Engineer: The target is a DUF2087 domain-containing protein: MNADQLCGLLAEPSRLRVYAAVVLGAATPEQVAAGTGLDAAVVTKALQRLMKGDLVSATAADGLRADEQAFKDAVRSGRPEREPLSADPERDAVLRSFIRDGRLTHFPTVPAKYRTVLEYLAESFEPDVGYPEAEVNRMLNSWHDDHAALRRGLVDHGLLTRDEGVYRRAS

The starting nanobody, numbered sequentially along its chain, is: EVQLVESGGGLVQPGGSLRLSCAASGGTGSYYLTGWFRQAPGKEREFVAAILLIFGLTAYADSVKGRFTISADNSKNTAYLQMNSLKPEDTAVYYCAKKSFGSLADWGQGTLVTVSS

Modelled complex:
Amino acid sequence: MNADQLCGLLAEPSRLRVYAAVVLGAATPEQVAAGTGLDAAVVTKALQRLMKGDLVSATAADGLRADEQAFKDAVRSGRPEREPLSADPERDAVLRSFIRDGRLTHFPTVPAKYRTVLEYLAESFEPDVGYPEAEVNRMLNSWHDDHAALRRGLVDHGLLTRDEGVYRRAS
Amino acid sequence: EVQLVESGGGLVQPGGSLRLSCAASGGTGSYYLTGWFRQAPGKEREFVAAILLIFGLTAYADSVKGRFTISADNSKNTAYLQMNSLKPEDTAVYYCAKKSFGSLADWGQGTLVTVSS
Repeated sequence: MNADQLCGLLAEPSRLRVYAAVVLGAATPEQVAAGTGLDAAVVTKALQRLMKGDLVSATAADGLRADEQAFKDAVRSGRPEREPLSADPERDAVLRSFIRDGRLTHFPTVPAKYRTVLEYLAESFEPDVGYPEAEVNRMLNSWHDDHAALRRGLVDHGLLTRDEGVYRRAS
Repeated sequence: EVQLVESGGGLVQPGGSLRLSCAASGGTGSYYLTGWFRQAPGKEREFVAAILLIFGLTAYADSVKGRFTISADNSKNTAYLQMNSLKPEDTAVYYCAKKSFGSLADWGQGTLVTVSS
């Protein structure tokens, strides 16, 4: 099963809820229903779909079990063809030129491209949340070692605001 | 053993907002699935929200859909639950759970949210 098939199987919210319950330890349909709050018929239907997709298996001895290998296989098979970083093809092309595996590979030298990357990084900050500078630094360090340059760039471009040491995402 | 730590709970008036955070103690582990659950006094633990990080897929309990937003940053091992338009019915202990490949799920000890006048 490839990444697109796996995503399609779990894009239906009731199937995602059921899968999460099994991953988190539910071993019976009754435990899944209790953990999800879904009706028994919905749980049964979701489990049947997940079993057909080989994401869930069941035995008399062990009950329900989640197959995590499908996720490992989907990530591995998807490495050469990265998932889009944006629904806009032009924006996605820019982002993919500078971002790989959740990290910035190098800084854009073209100002419009740099702004596009900074806008994308700003999306990792929650609206209406105040972040102390140390948190901003830790979050940006996951993108690139030069987190101070990224932080300055975000503020200079009006994507983050700073007030008395607290950073907020500009709406 | 890794312990998840929930924070951001507290007392809030109806219609108010809270933001819950869930961080892994020790800062390790690559999580692919995060869930939020809640348990009100005398009731069974119920599902609130889940996010599947590799696809950005989310699911919500019907009772919180449109009011709560789950997000997570697996590279930072932190998950968030933004709770808006809170109602007295949302009063509960909120638990987060995270799953990495090949390990048992990690659970937090819970954070109390009280919605009362």

Analyst: Every structure and binding effect here is a computational prediction, not a measurement.

Engineer: The first variant puts proline in place of the binder's Ala59, asparagine in place of Ser100 and tyrosine in place of Phe101. On the target, Ala59 touches Pro13, Leu16 and Arg17, Ser100 grazes Glu68, and Phe101 meets Glu68, Phe71 and Lys72. Does this improve binding, or is it a liability?

Analyst: It's a large predicted liability, with no reliable docked structure. Proline may distort the backbone, but no swap can be singled out.

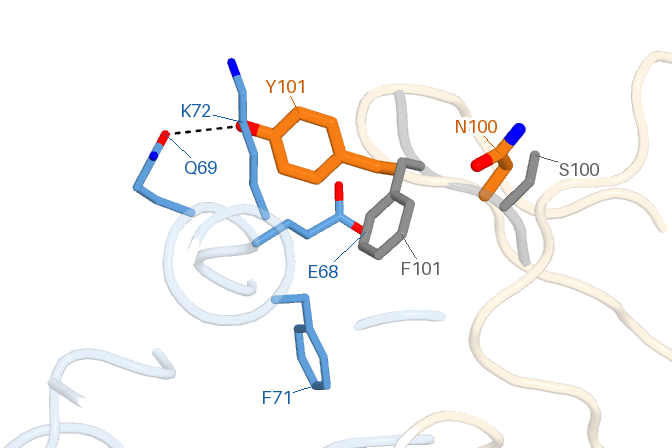
Tyrosine at 101 and asparagine at 100 near target Glu68, Phe71 and Lys72, with old side chains gray, new ones orange and target residues blue. Throughout, dashed lines are the polar contacts of just the one model drawn; the discussion ignores those that don't recur across predictions.

Engineer: Would isoleucine in place of CDR2's Leu52 and proline in place of CDR3's Ala105 help or hurt? Leu52 contacts target Leu10, Leu16 and Phe71; Ala105 contacts target Leu24.

Analyst: Help, by prediction, and both enter the baseline. Ile52 keeps Leu16 and Phe71, while Pro105 keeps Leu24, which the binder's Leu33 now reaches too. Proline may stiffen the loop, though either swap could be responsible.

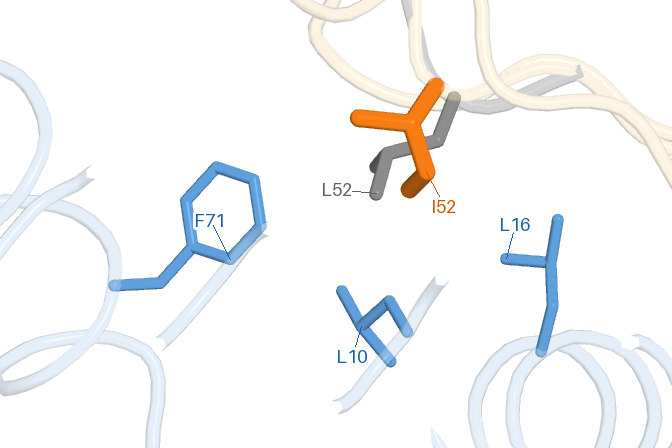
Isoleucine at 52 beside target Leu10, Leu16 and Phe71.

Engineer: Take leucine in place of Ala50, asparagine in place of Lys99 and glycine in place of Ser100. Ala50 brushes target Leu16 and Ala20; Lys99 touches target Val23 and salt-bridges Glu68, which Ser100 grazes. Does this variant hold on as well?

Analyst: No, it's predicted to hold less well. Leu50 adds packing, but Asn99 trades the salt bridge for a hydrogen bond, and the binder's Phe47 and Gly102 lose backbone hydrogen bonds. A looser grip on acidic Glu68 may contribute.

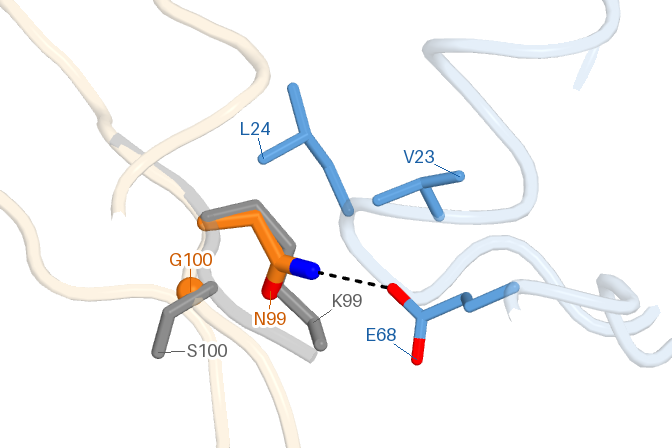
Asparagine at 99 and glycine at 100 near target Val23, Leu24 and Glu68.

Engineer: CDR1's Tyr32 hydrogen-bonds to target Glu68 and rests against it and Phe71. Does arginine in place of Tyr32 weaken binding?

Analyst: Yes, sharply in the model. The binder shifts, and Arg32 keeps only Phe71. Despite its charge, it makes no salt bridge to Glu68; tyrosine's ring probably positions a hydrogen-bond donor better.

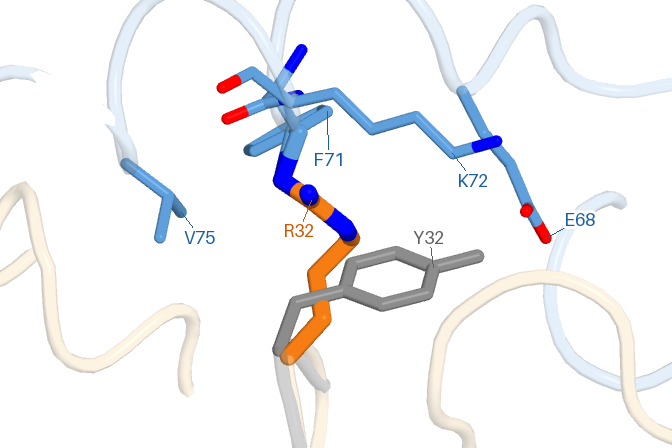
Arginine at 32 near target Glu68, Phe71, Lys72 and Val75.

Engineer: Would threonine in place of CDR2's Leu53, which has no lasting target contact, hurt how the binder sticks?

Analyst: No, no real effect is predicted, so the baseline stays. The pose moves and the binder's Phe47 loses its backbone bond to target Gly35, but Thr53 makes no lasting contact either, which may explain the tolerance.

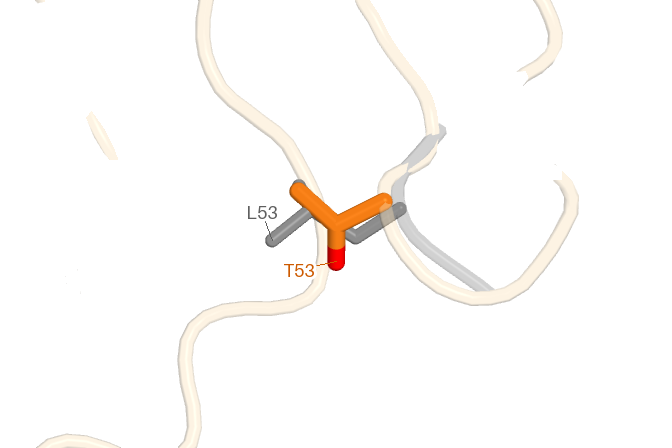
Threonine at 53, with no target residue close enough to draw.

Engineer: How's binding affected by tyrosine in place of Leu33, alanine in place of Leu57 and alanine in place of Pro105? On the target, Leu33 touches Ala20 and Leu24, Leu57 touches Cys7, Leu10 and Ala11, and Pro105 touches Leu24.

Analyst: Very negatively, the prediction says, and no dependable pose emerges. Tyrosine may crowd the helix while alanine leaves a gap at 57.

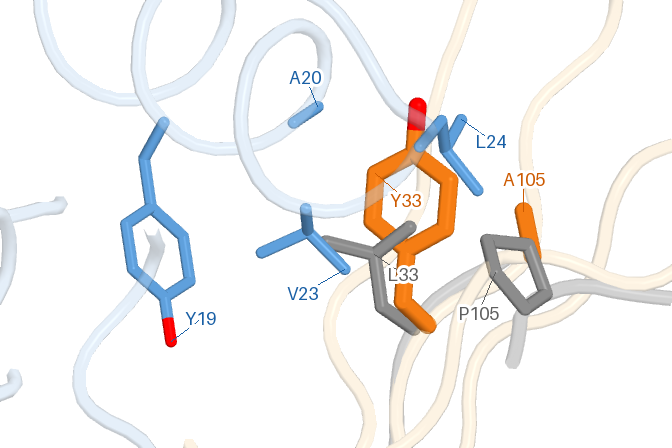
Tyrosine at 33 and alanine at 105 near target Ala20, Val23 and Leu24.

Engineer: CDR2's Phe55 lies against target Ala3, Leu6, Cys7 and Phe71. Is tyrosine in place of Phe55 an improvement or a liability?

Analyst: A predicted liability. Tyr55 keeps Ala3, Leu6 and Cys7 but loses Phe71. On this baseline, the hydroxyl may unseat the ring from that nonpolar patch.

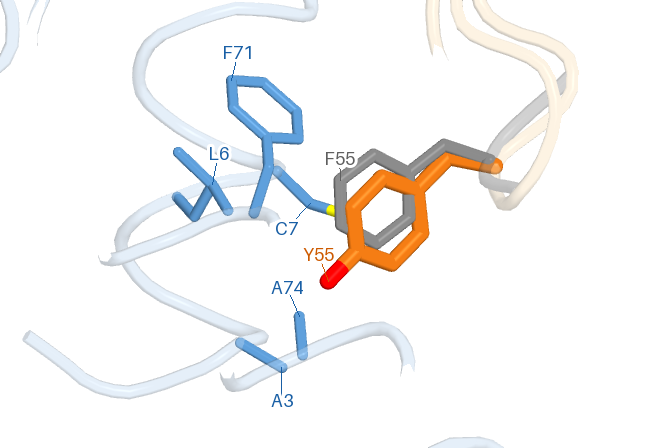
Tyrosine at 55 near target Ala3, Leu6, Cys7 and Phe71.

Engineer: Would tryptophan in place of that same Phe55 help or hurt?

Analyst: Neither, really, in the model, and it isn't kept. Trp55 retains all of phenylalanine's partners, suggesting room for a larger ring but no reward for it.

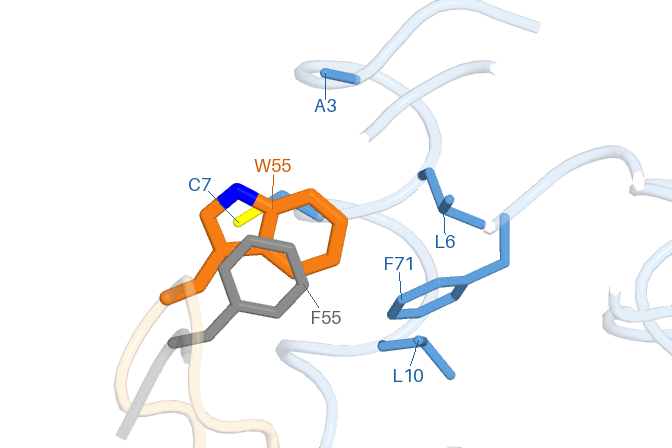
Tryptophan at 55 near target Ala3, Leu6, Cys7 and Phe71.

Engineer: With serine in place of Ile54, which touches target Val75, and tyrosine in place of Phe101, against target Glu68, Phe71 and Lys72, does the variant hold as well?

Analyst: Yes, about as well by prediction; the baseline is unchanged. Ser54 only skims Val75, and Tyr101 keeps the same partners. The binder's Tyr32 switches its hydrogen bond from Glu68 to target Tyr19, perhaps compensating.

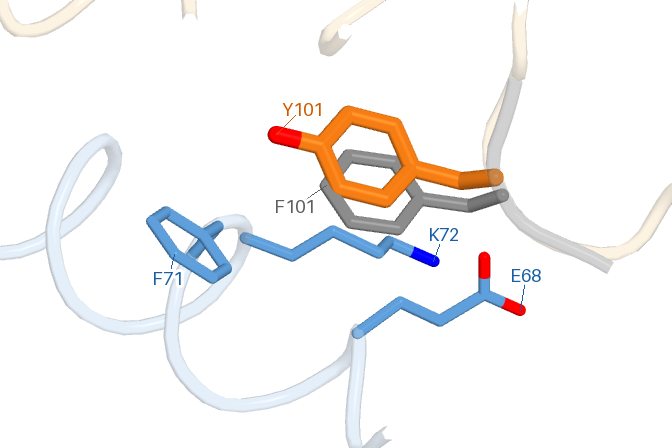
Tyrosine at 101 beside target Glu68, Phe71 and Lys72.

Engineer: Consider tyrosine in place of Leu33, on target Ala20 and Leu24, with valine in place of Leu57, on target Cys7, Leu10 and Ala11. Does that weaken binding?

Analyst: Yes, predicted binding falls steeply, with no credible pose. Both variants with Tyr33 behave this way, but both also shorten Leu57, so the cause is ambiguous.

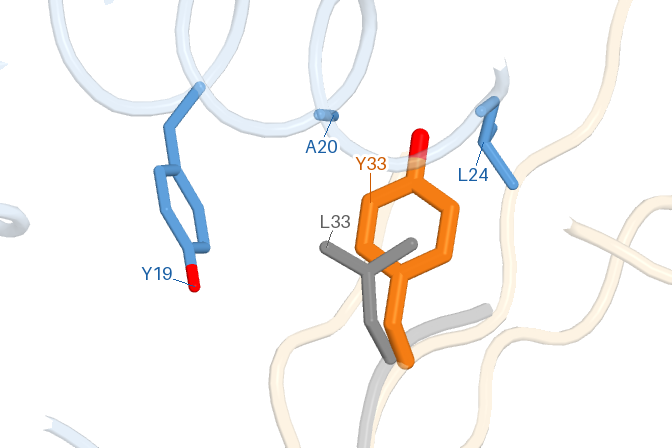
Tyrosine at 33 near target Tyr19, Ala20 and Leu24.

Engineer: Would phenylalanine in place of Gly29, isoleucine in place of Tyr32 and valine in place of Leu57 hurt? Gly29 has no regular partner, Tyr32 bonds to target Glu68, and Leu57 spans target Cys7, Leu10 and Ala11.

Analyst: Yes, they're predicted to hurt badly. Phe29 finds no partner, Ile32 packs but offers no side-chain hydrogen bond, and Val57 reaches only Ala11. The lost bond and shorter reach could both matter.

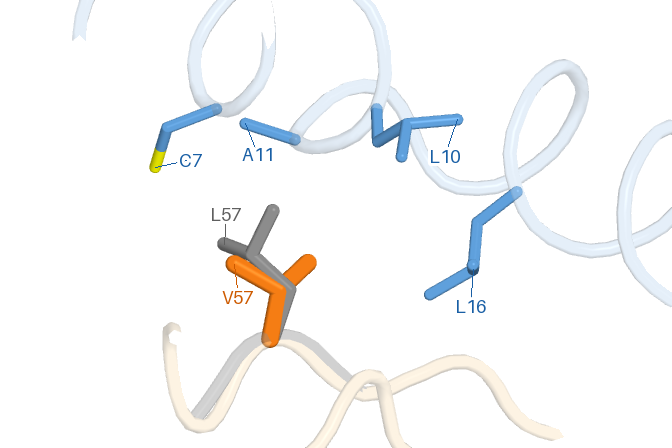
Valine at 57 near target Cys7, Leu10 and Ala11.

Engineer: How's binding affected by isoleucine in place of both Tyr32 and Leu33, plus tyrosine in place of Phe101? Tyr32 and Phe101 share target Glu68 and Phe71; Leu33 covers target Ala20 and Leu24.

Analyst: Very negatively, as modelled. Ile32 loses the Glu68 hydrogen bond, Ile33 trades Leu24 for Val23, and Tyr101 lets go of Glu68. Every replacement of Tyr32 has come with a large drop, suggesting it's an anchor.

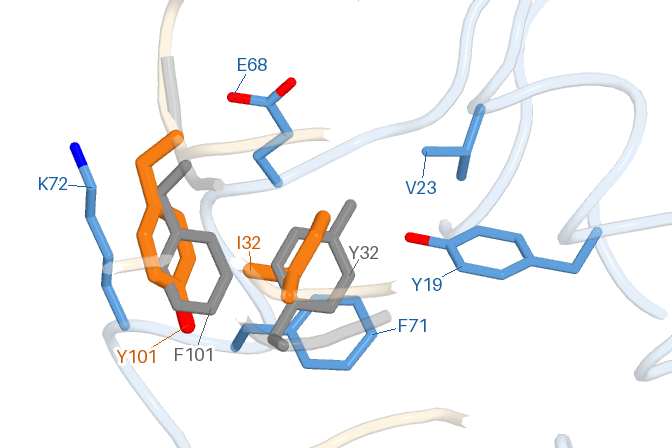
Tyrosine at 101 and isoleucine at 32 near target Glu68, Phe71 and Lys72.

Engineer: Take histidine in place of Lys99, lysine in place of Ser100 and tryptophan in place of Pro105. Lys99 salt-bridges target Glu68, Ser100 grazes it, and Pro105 touches target Leu24. Improvement or liability?

Analyst: A large predicted liability, without a trustworthy pose. Mostly neutral histidine probably can't sustain the salt bridge, and tryptophan may be too bulky.

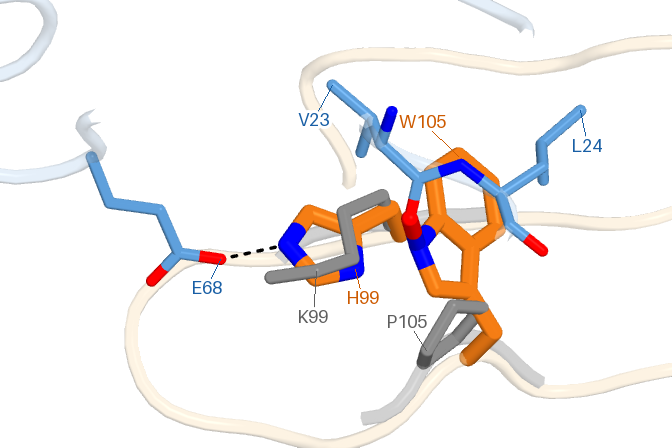
Histidine at 99 and tryptophan at 105 near target Val23, Leu24 and Glu68.

Engineer: Would valine in place of Ala50, which just brushes target Leu16 and Ala20, help or hurt?

Analyst: It's predicted to help, and joins the baseline. Val50 packs against both, probably filling a small hydrophobic gap, even though the binder's Phe47 loses its backbone bond to target Gly35.

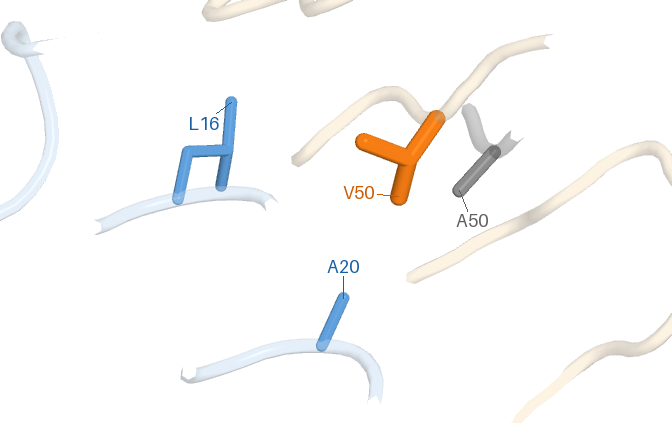
Valine at 50 beside target Leu16 and Ala20.

Engineer: Take threonine in place of Leu53, tyrosine in place of Phe55 and valine in place of Phe101. Leu53 has no regular partner; Phe55 touches target Ala3, Leu6, Cys7 and Phe71, and Phe101 target Glu68, Phe71 and Lys72. Does this variant hold as well?

Analyst: Yes, even better by prediction, and all are kept. Thr53 stays free, while Tyr55 and Val101 retain their predecessors' partners, including Phe71. The pose shifts, bringing binder framework residues Glu6, Ser7 and Gly8 onto target Arg138 and Glu135. That may explain the gain, but the local contacts don't, and Tyr55 alone was unfavorable earlier.

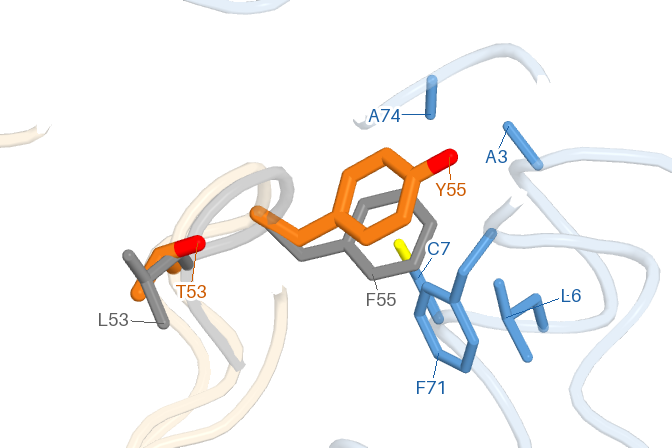
Tyrosine at 55 and threonine at 53, with target Ala3, Leu6, Cys7 and Phe71.

Engineer: Which design is best overall?

Analyst: This last one, carrying Val50, Ile52, Thr53, Tyr55, Val101 and Pro105. It's predicted to bind far better than the start, with a confidently modelled interface: EVQLVESGGGLVQPGGSLRLSCAASGGTGSYYLTGWFRQAPGKEREFVAVIITIYGLTAYADSVKGRFTISADNSKNTAYLQMNSLKPEDTAVYYCAKKSVGSLPDWGQGTLVTVSS

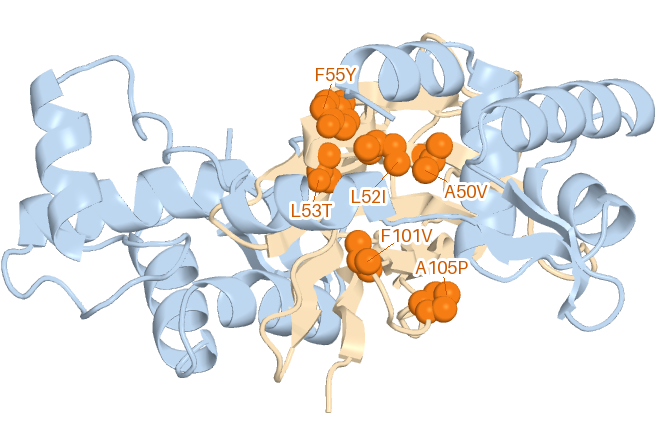
The final complex, target pale blue and binder pale orange, with changed side chains as orange spheres.

Engineer: What does this target want from a binder?

Analyst: The predictions favor snug nonpolar packing on its helices: binder Leu33 and Pro105 at target Leu24, Val50 and Ile52 at Leu16, and Leu57 across Cys7, Leu10 and Ala11. An aromatic ring at 55 seems best when it reaches target Phe71. They also favor polar partners for target Glu68: Tyr32's hydroxyl, Lys99's charge and Gly102's backbone.

Binder positions 53, 54 and 101 look more forgiving, and no variant isolates the value of the framework contacts. The predictions argue against replacing Tyr32 and, less surely because those swaps came in groups, against shortening Leu57, removing Lys99's charge, adding bulk at 33 or 105, or putting proline at 59.